Researcher: The target is 8-oxo-dGTP diphosphatase from the Patescibacteria group.

Target sequence: MPSKTTKKPAIAHFKDFIVLVTGVIIKPRNEILVVRRSTSSKTFPDFWQLPEGKIEFGEQPLETFKREITEELGCKPSRPKIVHALSLIYPFAGKKFHLLRIIITSKLIGKITLSSEHNEYKWIKLKDLGRIKNLVPGTKELVKSLPAIP

Starting minibinder: SKPEELAEMAFMLAFYIEDMADNPEFKDFMYEVQNIAAKLMAEEGMSKEEIAKEMKKQMEKLAKKPKYKEVLKNPKHQKDVIEMFKFLMKIS

This is the structural model for those sequences.
Amino acid sequence: MPSKTTKKPAIAHFKDFIVLVTGVIIKPRNEILVVRRSTSSKTFPDFWQLPEGKIEFGEQPLETFKREITEELGCKPSRPKIVHALSLIYPFAGKKFHLLRIIITSKLIGKITLSSEHNEYKWIKLKDLGRIKNLVPGTKELVKSLPAIP
Amino acid sequence: SKPEELAEMAFMLAFYIEDMADNPEFKDFMYEVQNIAAKLMAEEGMSKEEIAKEMKKQMEKLAKKPKYKEVLKNPKHQKDVIEMFKFLMKIS
């Protein structure tokens, strides 16, 4: 049984390591899903983003993805697949931050029902990403960096 | 150093704010600064210099709000604000 103590491994600076899953959710005719952050969000209120979430302790990346899609979109992923992983290691304020982003492509089964974290969604063609006002910074560049987005 | 790397650093700033800030009022200040930057970077036709100038103007106005006066007297917070501004200018 795992211990209930809060003791961590001895290397504390690993706290600056963040792992995200980011979903490129696909519909026929080269459309992807974007969701709009709630007006009440602390960061980037009313900005458009790809569905995304942190990996929780003990989860595999596809488990995280399935959980986030259920929670945020109220539906099930169909044929989710890890297609890319990239790290950004960046010095900031005298520390180093390590962000690992795991990119998952998927289709959806079921009707989208948004949680309170998002107030809107839409399907867009990849070429139209640059036309979206208030797109979370980096979204266009991330999608462009992927080798095989339909 | 690529545009996608610079843009991903904006997401890291949100995690930094949650992890580093030890005062709720200072967290709110840092989030407002990030959101000002996000809106300015989303504007078409603004040069990097115009964004920096407008950022400074709006940050100075924000810093004068009564809720932020005491937390911004803290030298550690002042240092973090400078570092955040430098970071935001890199990714603008």
């Amino acid at each position: 049984m795992p211990s209930k103590t809060t003791k961590k491994p001895a290397i504390a600076h690993f706290k600056d390591f963040i792992v995200l899953v980011t979903g490129v959710i696909i519909k026929p005719r080269n459309e992807i899903l974007v969701v709009r952050r709630s007006t009440s969000s602390k960061t980037f209120p009313d900005f458009w983003q790809l569905p995304e979430g942190k990996i929780e302790f003990g989860e595999q990346p596809l488990e995280t993805f399935k959980r986030e899609i259920t929670e945020e979109l109220g539906c099930k992923p169909s044929r989710p697949k890890i297609v890319h992983a990239l790290s950004l290691i960046y010095p900031f304020a005298g520390k180093k931050f390590h962000l690992l982003r795991i990119i998952i492509t998927s289709k959806l089964i079921g009707k989208i029902t948004l949680s309170s974290e998002h107030n809107e969604y839409k399907w867009i063609k990849l070429k139209d990403l640059g036309r979206i006002k208030n797109l979370v910074p980096g979204t266009k560049e991330l999608v462009k960096s992927l080798p095989a987005i339909p | 150093s690529k545009p996608e790397e610079l843009a991903e650093m904006a997401f890291m700033l949100a995690f930094y704010i949650e992890d580093m800030a030890d005062n709720p009022e200072f967290k709110d200040f840092m989030y407002e600064v990030q959101n000002i930057a996000a809106k300015l970077m989303a504007e078409e036709g603004m040069s990097k210099e115009e964004i920096a100038k407008e950022m400074k103007k709006q940050m100075e106005k924000l810093a004068k709000k009564p809720k932020y006066k005491e937390v911004l007297k803290n030298p550690k917070h002042q240092k973090d604000v400078i570092e955040m501004f430098k970071f935001l200018m890199k990714i603008s």

Modeller: Every structure and outcome here comes from a prediction model, and no binding has been measured.

Researcher: The first trial puts M9L and D19H into the binder's helix 1. What happens?

Modeller: It ranks about level with the parent, our best design so far, which stays. In the parent, M9 rests on target L88 and Y90, while D19 has no steady partner. The variant cannot be placed reliably, so contacts don't explain the tie.

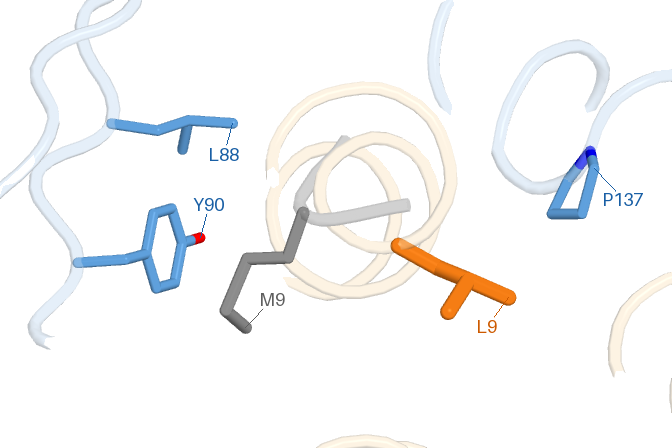
M9L is shown near target L88, Y90 and P137, with the old side chain gray, the new one orange and target residues blue. Dashes in these pictures mark polar contacts in a single prediction; some don't hold up in repeat predictions, and the text doesn't count them.

Researcher: What about M9V with F11I, in the same helix?

Modeller: Predicted affinity is essentially unchanged, and neither is kept. The shorter V9 retains target Y90 but loses L88, while position 11 trades target V136 for L20. One hydrophobic contact may be substituting for another.

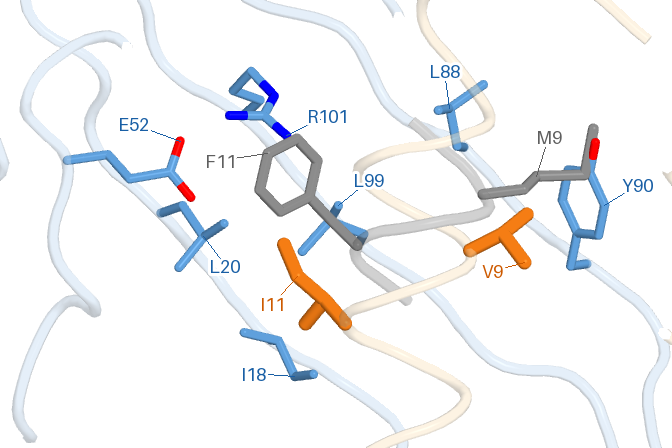
F11I and M9V are shown with target L20, L88 and Y90.

Researcher: And M12R, L13P and Y16K, along helix 1?

Modeller: The ranking hardly moves, so the parent stays. The binder shifts, with R12 and K16 only grazing the target, where M12 and Y16 cover a hydrophobic patch including Y90, F92 and F97. Position 13 moves from target F92 to F44 and V136. Binder I17 and M20 take over F92 and F97, which may compensate.

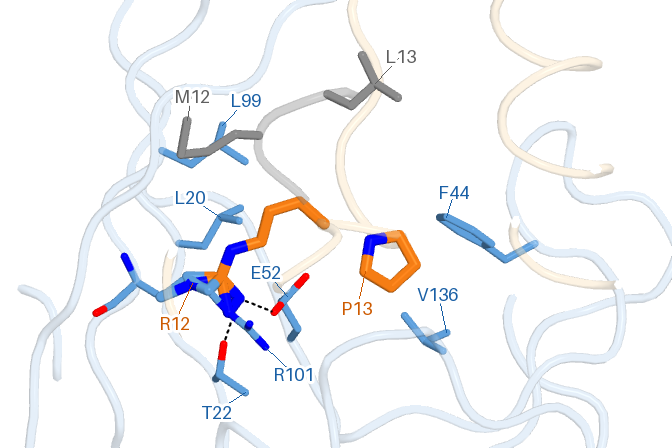
M12R and L13P appear near target F44, L99, R101 and V136, with the old binder overlaid on the new pose.

Researcher: How do E8K, D28Y and E83M fare, in helices 1, 2 and 5?

Modeller: They are expected to reduce affinity and are dropped. The parent's E8 and D28 form salt bridges with target R101 and K42, and E83 lies against F92. No dependable pose emerges, but losing both bridges and putting lysine near arginine plausibly hurts.

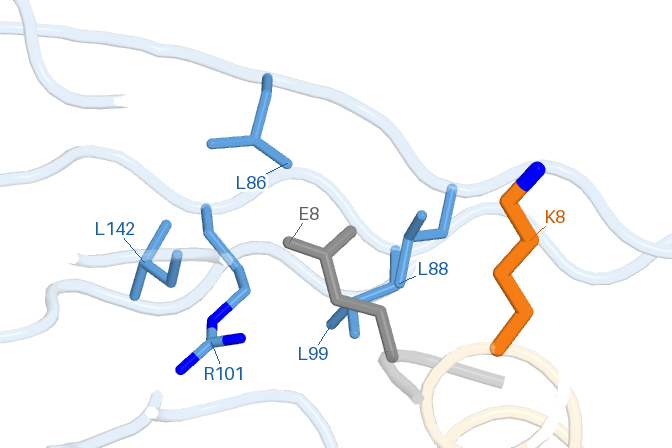
E8K is shown with target L88, L99 and R101.

Researcher: Suppose M9L is paired with A38K in helix 2?

Modeller: That ranks worse, and the parent stands. Binder A38 nestles against target F44 and F47, where a long, charged lysine may fit poorly. This is an inference, since the variant's placement is uncertain and two residues change.

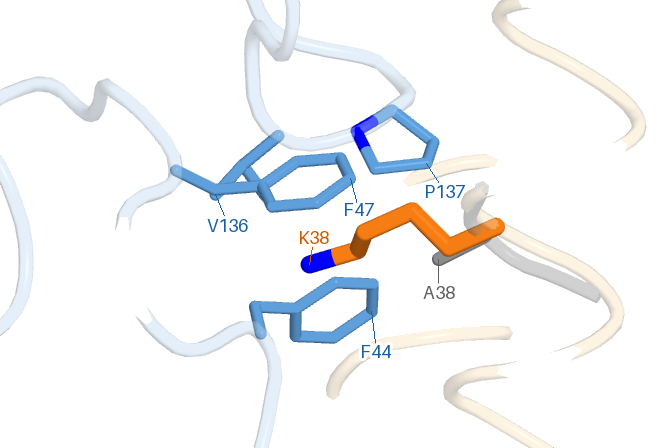
A38K appears beside target F44 and F47, with the variant overlaid on the parent's pose.

Researcher: What do F11K in helix 1 and Q34R in helix 2 do?

Modeller: The result is expected to be a weaker binder and is set aside. In the parent, F11 touches target V136 and Q34 touches F44. The new contacts are unresolved, though charges beside those nonpolar groups could be costly.

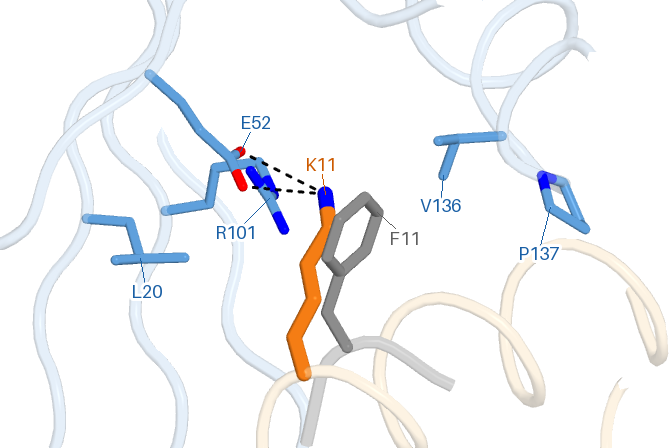
F11K is shown with target L20, E52, R101 and V136.

Researcher: And Y16N with Q34A?

Modeller: There is little change in rank, and neither carries forward. N16 gives up the tyrosine's contacts with target F92 and A93, but keeps F97 and hydrogen bonds to Y90. A34 only brushes target F44. Binder M20 reaches F92, perhaps offsetting the losses.

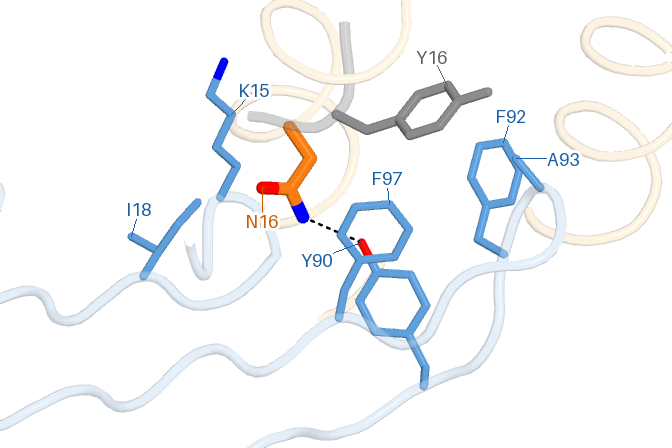
Y16N is shown among target Y90, F92, A93 and F97.

Researcher: What comes of P3F and L13Y in helix 1, plus K39V in helix 2?

Modeller: This trial ranks worse, leaving the parent in place. There, P3 skims target E141, L13 meets F92 and K39 lies on F47. The larger rings might crowd the interface, but without a trustworthy pose the cause stays open.

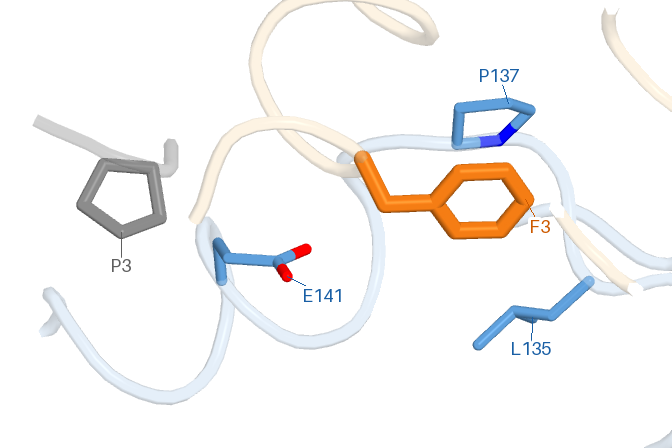
P3F appears near target P137 and E141, with the variant overlaid on the parent's pose.

Researcher: What if Y16N comes with its neighbour F15M?

Modeller: Expected affinity stays about the same, so the parent remains. Its F15 sits against target I18, L20 and K54, whereas M15 and N16 make only glancing contacts. Binder M20 again picks up target F92, though that hardly explains why losing both rings is tolerated.

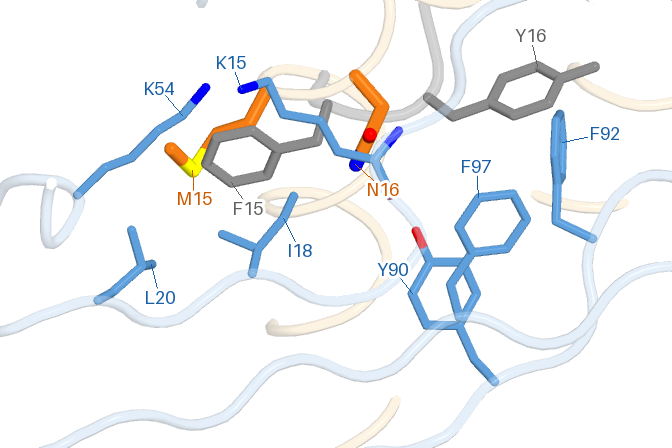
Y16N and F15M are shown with target I18, L20, K54 and Y90.

Researcher: How about E4L and E8Y, early in helix 1?

Modeller: They rank much like the parent and are not adopted. Position 4 moves from target E141 to L142. Y8 loses the salt bridge but spreads over target L86, L88, L99 and R101, so added packing may balance the lost charge pairing.

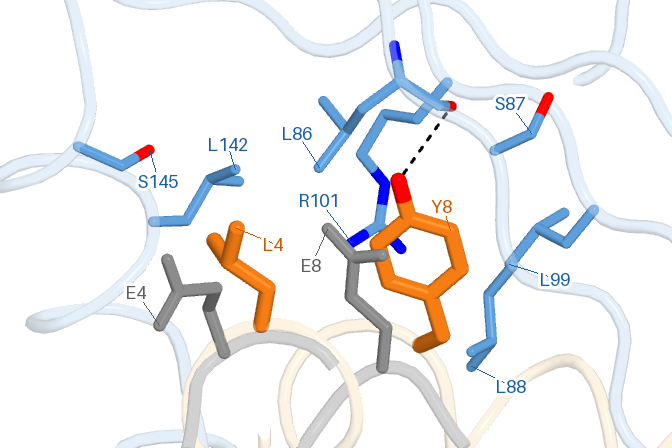
E8Y and E4L are shown with target L86, L88, R101 and L142.

Researcher: What about A7V and Y16F, also in helix 1?

Modeller: This pair ranks far better and gives us a new parent. V7 keeps the alanine's contact with target G138, adds L142, and makes a backbone-to-backbone hydrogen bond with P137. F16 retains target F92 and F97 and exchanges A93 for Y90. A ring without a hydroxyl may suit that aromatic cluster, but the trial doesn't separate the two replacements.

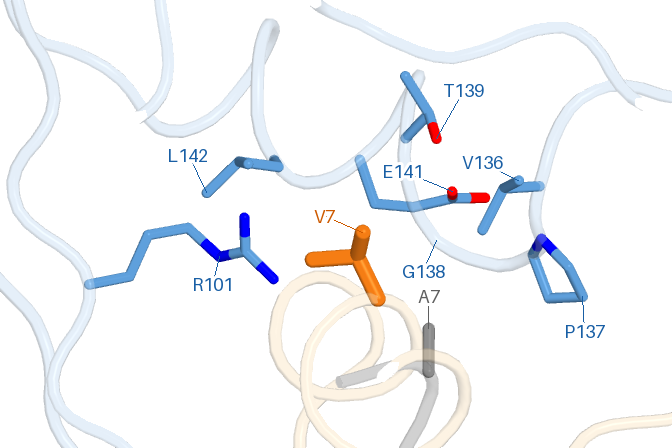
A7V is shown with target P137, G138 and L142.

Researcher: On that parent, what do L6K, V7A and F15M do in helix 1?

Modeller: Together they are expected to enhance affinity greatly, and all carry forward. The restored A7 holds target G138 and L142, with its backbone now bonding to R101 instead of P137, so valine seems unnecessary here. M15 keeps the parent's contacts with target I18 and F97 and adds D16, perhaps helped by its flexibility. K6, like the leucine, just skirts target P137 and G138. No single replacement can take the credit.

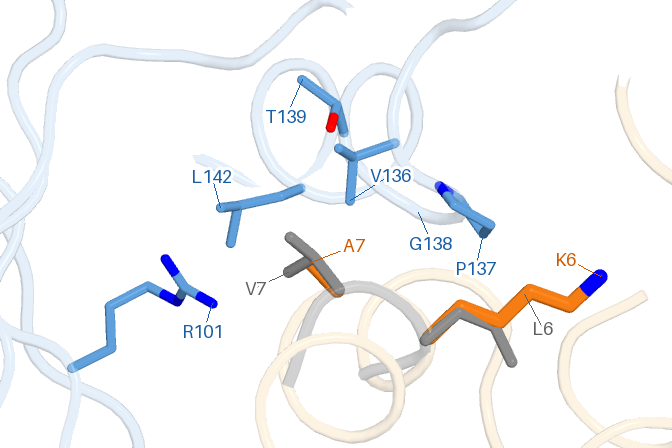
V7A and L6K are shown with target R101, P137, G138 and L142.

Researcher: And A10D in helix 1, with F87L and I91L in helix 5?

Modeller: A much weaker binder is expected, so they are discarded. In the parent, A10 sits on target F44, F87 on Y90, and I91 lightly touches F44 and P137. The variant has no reliable pose. Burying aspartate against an aromatic ring could be costly, as could losing the ring at 87.

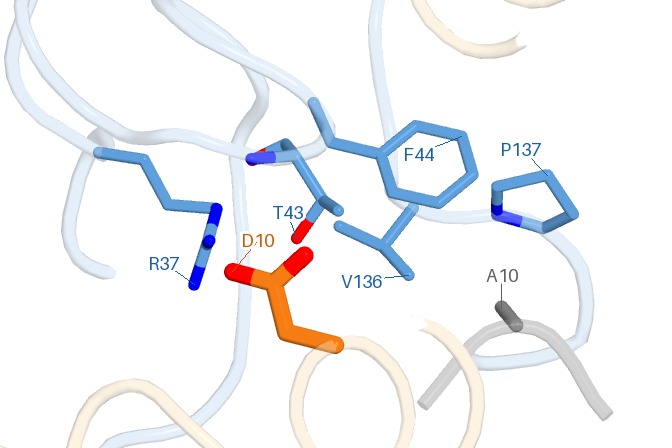
A10D appears near target F44, V136 and P137, with the variant overlaid on the parent's pose.

Researcher: How does M9L do alongside F87K?

Modeller: It ranks far worse, and the parent is retained. Both positions still touch target Y90, and K87 even adds F92 and hydrogen bonds to Y90 and the P91 backbone. However, binder A7 loses target R101 and L142, and binder D19 approaches the like-charged target D16. Those shifts, or the cost of stripping water from lysine, may outweigh the new bonds.

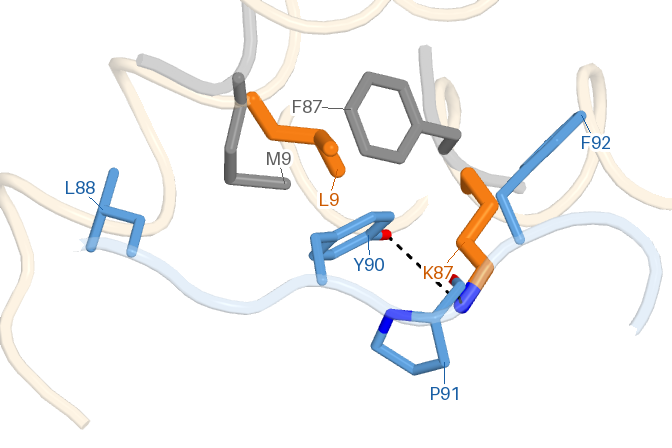
F87K and M9L are shown with target L88, Y90, P91 and F92.

Researcher: What happens with E8N and A14S in helix 1?

Modeller: They are expected to enhance affinity, and both are kept. N8 gives up target L86 and the salt bridge, but stays against L88 and L99 while hydrogen bonding to R101 and the L99 backbone. An amide can both donate and accept hydrogen bonds, which may suit this spot. S14, like the alanine, scarcely reaches target T43, although its contribution can't be excluded.

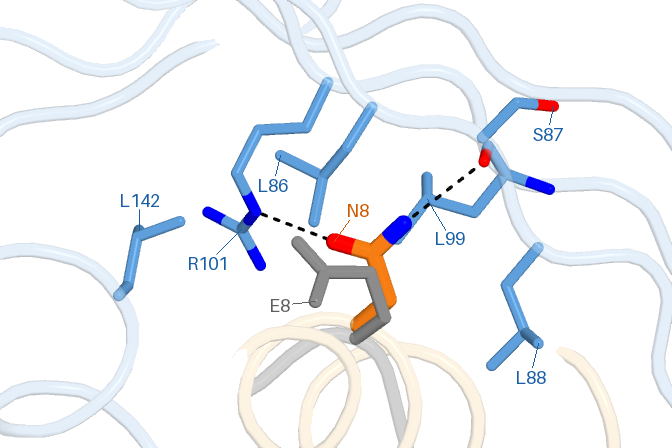
E8N is shown with target L86, L88, L99 and R101.

Researcher: Which design is best overall?

Modeller: That one, carrying L6K, E8N, A14S, F15M and Y16F. It ranks far better than the start, and its interface is predicted with confidence.

Final sequence: SKPEEKANMAFMLSMFIEDMADNPEFKDFMYEVQNIAAKLMAEEGMSKEEIAKEMKKQMEKLAKKPKYKEVLKNPKHQKDVIEMFKFLMKIS

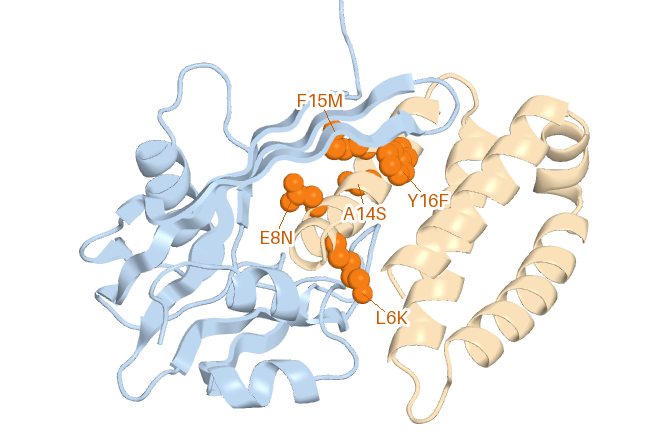
The whole final complex is shown with the target pale blue, the binder pale orange and the side chains that differ from the start as orange spheres.

Researcher: So what does this target want from a binder?

Modeller: The predictions favor a largely hydrophobic face on helix 1. Binder F11, M12 and M15 cover the target strands around I18, L20, L88, F97 and L99, while F16 meets F92 and F97. Small residues fit at binder positions 7 and 10, against target G138 and F44 respectively, and asparagine at 8 supplies hydrogen bonds. Around that core, binder K6, E18 and D19 form salt bridges with target E141, K42 and K95.

The other helices flank this face, with binder A38 on target F44 and F47, and binder F87 and K90 on target Y90. The predictions argue against lysine at binder positions 8, 11, 38 and 87, and aspartate at 10. Each of those comes with other replacements, so the warnings are tentative, and charges at 12 and 16 are tolerated in a shifted pose. Overall, the favored design keeps nonpolar side chains on the target's aromatic patches and gives its polar groups complementary partners.